# Mutations in a minibinder against cytochrome c

The target was cytochrome c from Pseudomonadota.

Target sequence: MRFHVSMIVACSCFYSLALAAPDGKELYQQNCAVCHGDRAQGKTGPRLAGDASKWRKQLFERAVLQGVDDEGKALKAPMPHWSKSSLKEDHGKPPTKEEVDAIQAYLKTLH

Starting minibinder: PLSPEERREELRRMIEEYKAKGPEHAGQPLVDIMKEFKSLMEELGDEAARRMFERFYREVMEPQ

All structures and outcomes described here were computed predictions, and none was confirmed by experiment.

## K35->H

In the starting design, the first reference, K35 of binder helix 2 hydrogen-bonded to the backbone and side chain of target Q30, rested against target V34 and lay near the like charge of target K88. The K35->H mutant underperformed severely in silico and was discarded. It had no reliable pose, possibly because histidine is too short to reproduce lysine's hydrogen bonds.

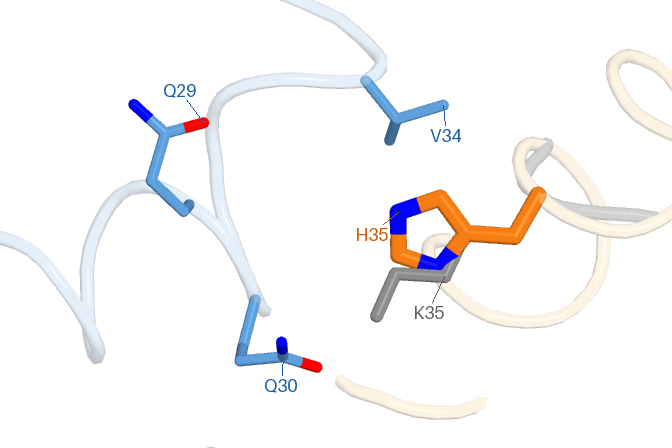
K35->H laid onto the earlier design's pose, with the old side chain gray, the new one orange and target Q29, Q30 and V34 blue. Only one of the repeated predictions is pictured each time, with dashes for its possible hydrogen bonds; the text goes by what most predictions agree on, which may be fewer bonds.

## A26->L and L30->Y

A26->L altered a loop residue that grazed target S85, and L30->Y a helix 2 residue that lay against target P78. The pair underperformed in silico and was dropped. The complex could not be modelled with confidence. Added bulk may have crowded the interface, although neither mutation was tested alone.

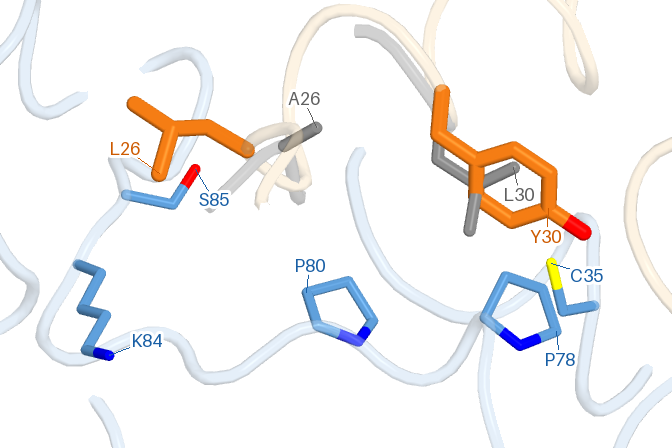
A26->L and L30->Y with target C35, P78, P80, K84 and S85.

## F53->Y and M61->F

In helix 3, F53->Y changed a residue at the fringe of target T44, while M61->F changed one packed against target P78. This mutant outperformed the starting design in silico by a wide margin and became the reference. Binder Y53 remained peripheral, whereas F61 touched both T44 and P78. An aromatic ring spanning these residues plausibly buried more nonpolar surface, but the gain could not be assigned to either mutation alone.

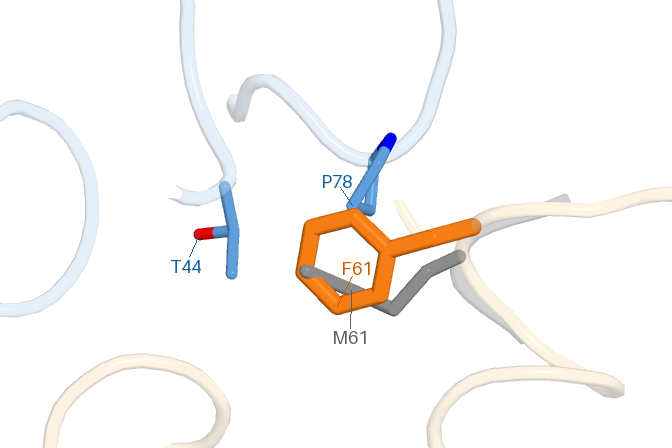
M61->F with target T44 and P78.

## A26->S

A26->S added a hydroxyl to the loop residue that skimmed target S85. The mutant roughly matched the reference in silico, and alanine was retained. Serine only brushed target P80 and S85, suggesting that its hydroxyl found no useful partner.

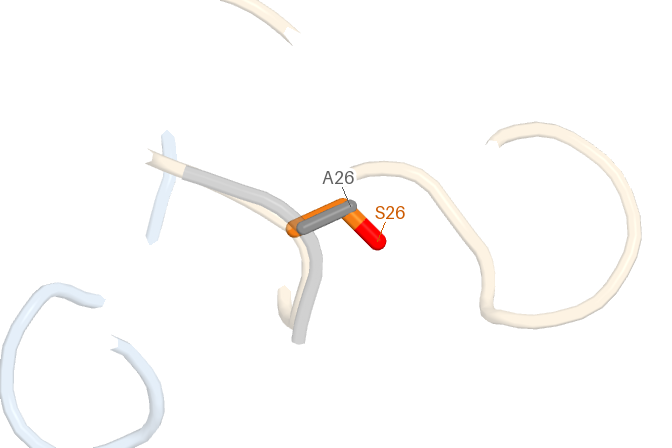
A26->S, with no target residue close enough to be drawn.

## V31->F

V31->F placed an aromatic ring in helix 2, where valine had nestled against target N31 and W82. In silico, the mutant greatly underperformed, so valine stayed. No dependable pose emerged, and the space may have been too closely fitted to valine to accept a ring.

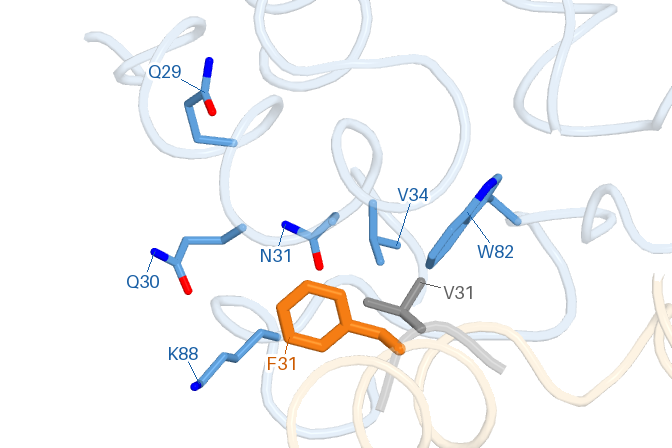
V31->F amid target residues including N31, V34 and W82.

## G27->A

At the start of helix 2, binder G27 hydrogen-bonded through its backbone to target S85. G27->A underperformed in silico and was not kept. Alanine preserved that bond and added packing against target P80 and W82, but backbone hydrogen bonds from binder E24 to target H81 and from binder Q28 to S85 disappeared. The methyl group probably nudged the neighbouring backbone out of place.

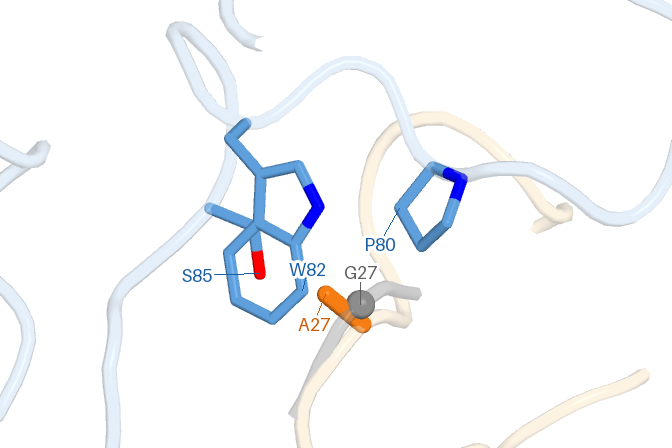
G27->A with target P80, W82 and S85.

## G27->S

G27->S put a small polar side chain on the same backbone partner of target S85. This mutant underperformed heavily in silico and was rejected. Its placement was uncertain, but the hydroxyl presumably could not compensate for crowding where glycine had allowed a close approach.

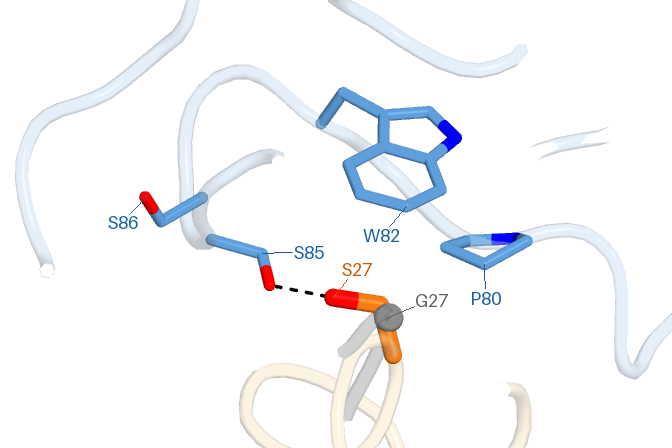
G27->S with target P80, W82, S85 and S86.

## Q28->A and M34->S

Q28->A and M34->S shortened two helix 2 side chains. Binder Q28 had hydrogen-bonded through its backbone to target S85, and had also bonded to the backbone of target K88 and leaned on that residue. Binder M34 had covered target V34 and C35. Together the mutations underperformed sharply in silico and were abandoned. No trustworthy pose remained, and the loss of polar contacts, nonpolar packing or both could have been responsible.

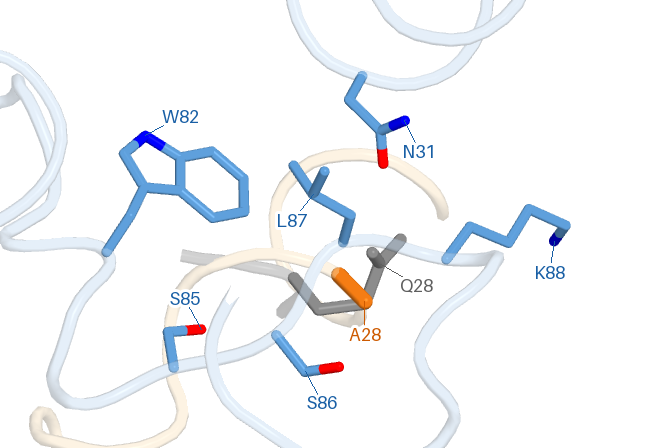
Q28->A with target N31, W82 and S85 to K88.

## G27->L

G27->L introduced a bulky hydrophobic side chain where the binder backbone bonded to target S85. The mutant underperformed by a large margin in silico, leaving the reference unchanged. It could not be placed reliably, as might be expected if there was little room beside the backbone.

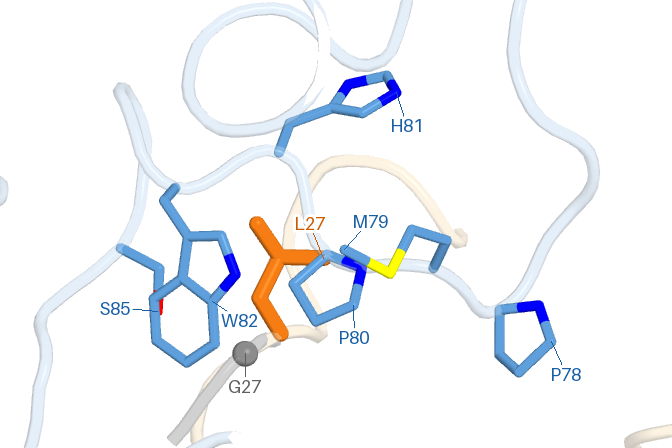
G27->L with target P78 to W82 and S85.

## H25->E

H25->E made an acidic residue of the loop position that rested against target K84. It outperformed the reference in silico and was carried forward. Glutamate kept the same packing, and its negative charge may have suited the lysine better, although no salt bridge between them was modelled.

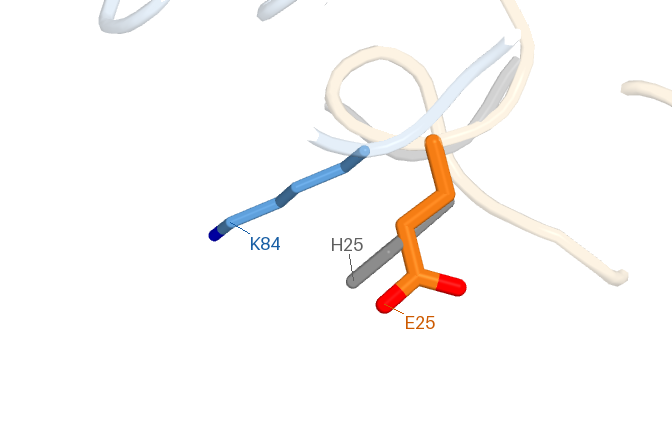
H25->E with target K84.

## E24->V and F61->R

E24->V replaced a loop residue that packed against target H81, shared a backbone hydrogen bond with it and formed a salt bridge with target K84. F61->R replaced the helix 3 ring lying across target T44 and P78. In silico the combination underperformed, and it was set aside.

Valine kept the H81 contacts and touched K84 without a salt bridge, while arginine only grazed target A77 and P78. Elsewhere, binder L30 gained packing with target P80, binder E42 a salt bridge with target K43, and binder Y57 a hydrogen bond to the target T44 backbone. Loss of the ring may have outweighed these additions, though the two mutations were not separated.

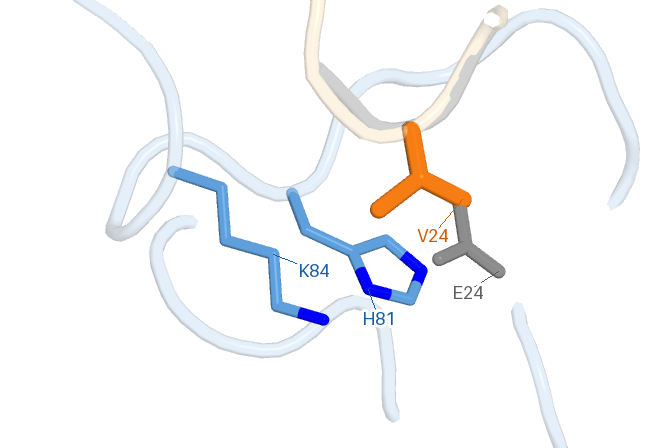
E24->V with target H81 and K84.

## G27->L in the E25 background

G27->L was repeated on the reference carrying E25, in which the glycine backbone still bonded to target S85. Once more it underperformed severely in silico and was discarded. The pose was again unreliable, suggesting that the altered loop had made no room for leucine.

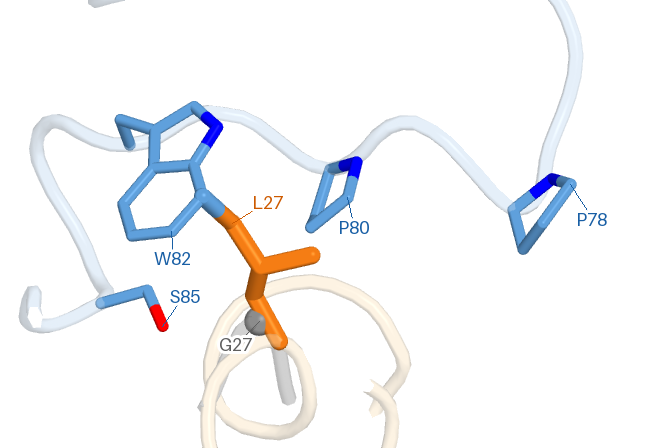
G27->L with target P78, P80, W82 and S85.

## G27->A and P29->E

G27->A, at the backbone contact with target S85, was paired with P29->E, at a helix 2 position with no consistent target partner. The double mutant strongly underperformed in silico and was not retained. Alanine pressed against target P80 and W82 and this time lost its own bond to S85, while glutamate made no lasting contact. Crowding at position 27 seemed the likelier cause, given the result of G27->A alone.

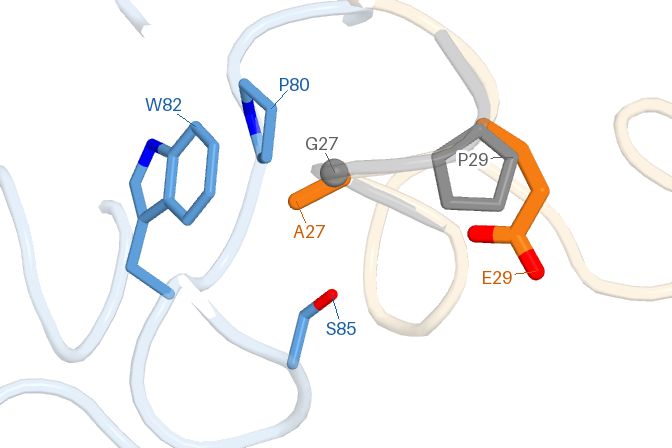
G27->A and P29->E with target P80, W82 and S85.

## P23->K and V31->L

P23->K changed a loop residue in marginal contact with target P78 and P80, and V31->L lengthened the helix 2 side chain seated against target N31 and W82. In silico, this mutant underperformed drastically, and both mutations were dropped. No credible pose was obtained. Leucine, like phenylalanine, may have been too large for position 31, but removing proline could also have loosened the loop.

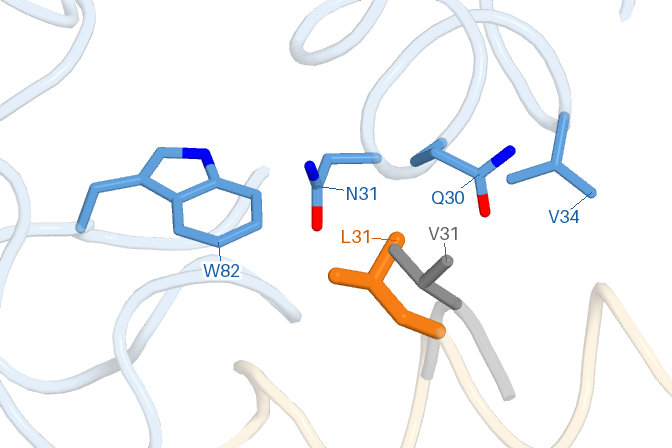
V31->L with target Q30, N31, V34 and W82.

## P29->E

P29->E was next made alone, replacing the helix 2 proline that had no persistent contact with the target. The mutant outperformed the reference in silico and took its place. Glutamate likewise had no regular partner, but binder Q28 gained a hydrogen bond to the backbone of target S86. The benefit was probably indirect, perhaps through an adjustment of the first helical turn. The result also pointed to G27->A as the liability in the earlier pairing.

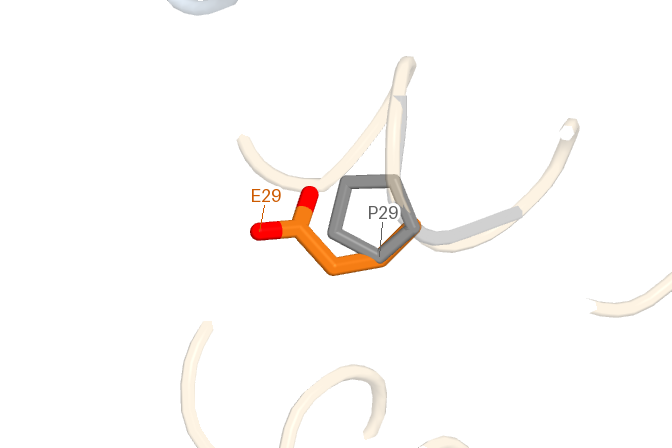
P29->E, with no target residue near enough to be shown.

## Y53->L

Y53->L removed a helix 3 ring that made only glancing contact with target T44. The mutant underperformed in silico, so tyrosine was kept. Leucine had no stable target contact, and binder M34 lost its packing against target C35. The ring may therefore have helped to position other interface residues.

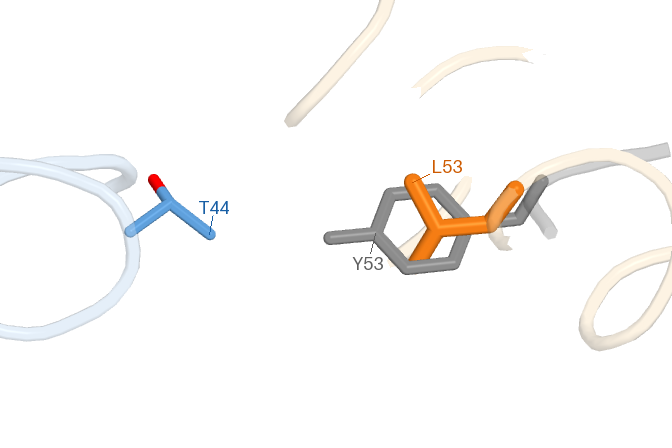
Y53->L with target T44.

## E24->K

E24->K reversed the charge of the loop residue that held target H81 and formed a salt bridge with target K84. Performance in silico was essentially unchanged, and glutamate stayed. Lysine preserved the backbone bond and packing with H81, but the salt bridge vanished, as did the bond from binder Q28 to target S86 and the packing of binder K35 against target Q30. The salt bridge thus appeared dispensable.

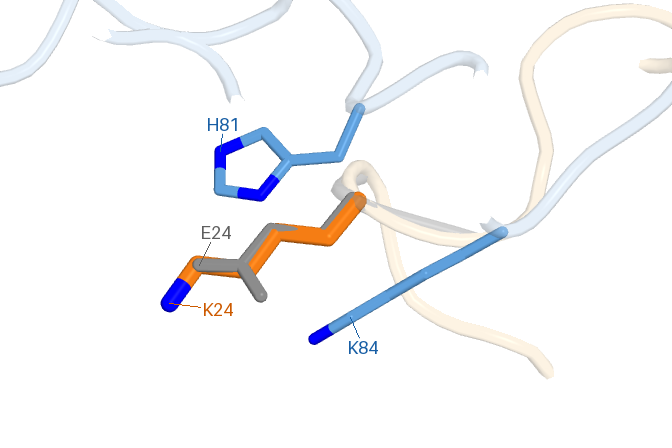
E24->K with target H81 and K84.

## F61->A

F61->A cut the helix 3 side chain spanning target T44 and P78 back to a methyl group. It underperformed greatly in silico and was rejected. Alanine scarcely reached target A77 and P78. Binder K35 lost its packing and one hydrogen bond with target Q30 and came near the like charge of target K88. New contacts of binder L30 with target P80 and binder E42 with target K43 did not compensate. Both had also accompanied F61->R, suggesting that the binder shifted without the ring.

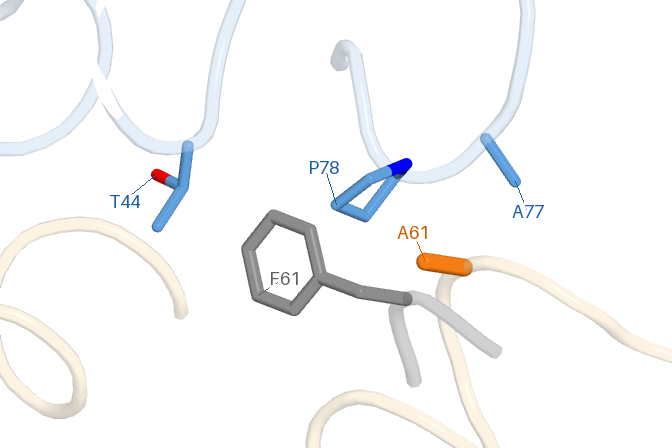
F61->A with target T44, A77 and P78.

## The final design and what the predictions favored

The best design carried H25->E, P29->E, F53->Y and M61->F. It far outperformed the starting design in silico, and its interface was predicted with confidence.

Final minibinder: PLSPEERREELRRMIEEYKAKGPEEAGQELVDIMKEFKSLMEELGDEAARRMYERFYREVFEPQ

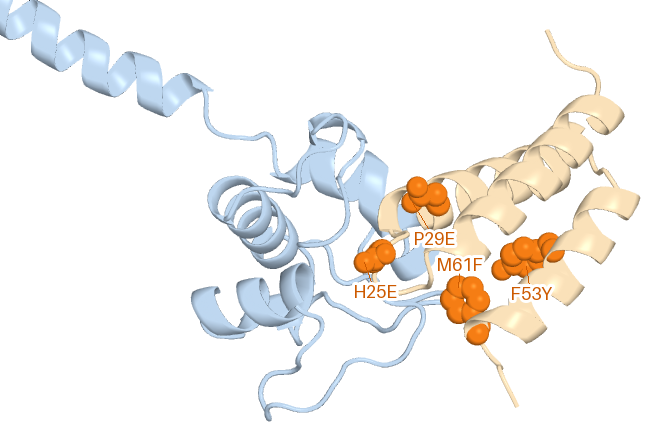
The whole final complex, with the target pale blue, the binder pale orange and side chains that differ from the start as orange spheres.

The predictions favored a binder whose helix 2 approached the target closely, with glycine at position 27 and the backbones of G27 and Q28 bonded to target S85. Along that helix they favored a compact valine at 31 against target N31 and W82, and a long hydrogen-bond donor, lysine, at 35 for target Q30. Binder L30 on target P78 and binder M34 on target V34 and C35 supplied nonpolar packing, although these two, like Q28, were changed only in double mutants.

In helix 3, the preferred residues were phenylalanine at 61, joining binder Y57 and V60 over target T44 and P78, and a supporting aromatic ring at 53. Glutamate was favored at binder position 25, beside target K84, and at 29, where it seemed to act indirectly. Lysine at 24 and serine at 26 were tolerated. The changes to avoid, according to the predictions, were adding a side chain at 27, enlarging 31, shortening 35 to histidine and removing the ring at 53 or 61.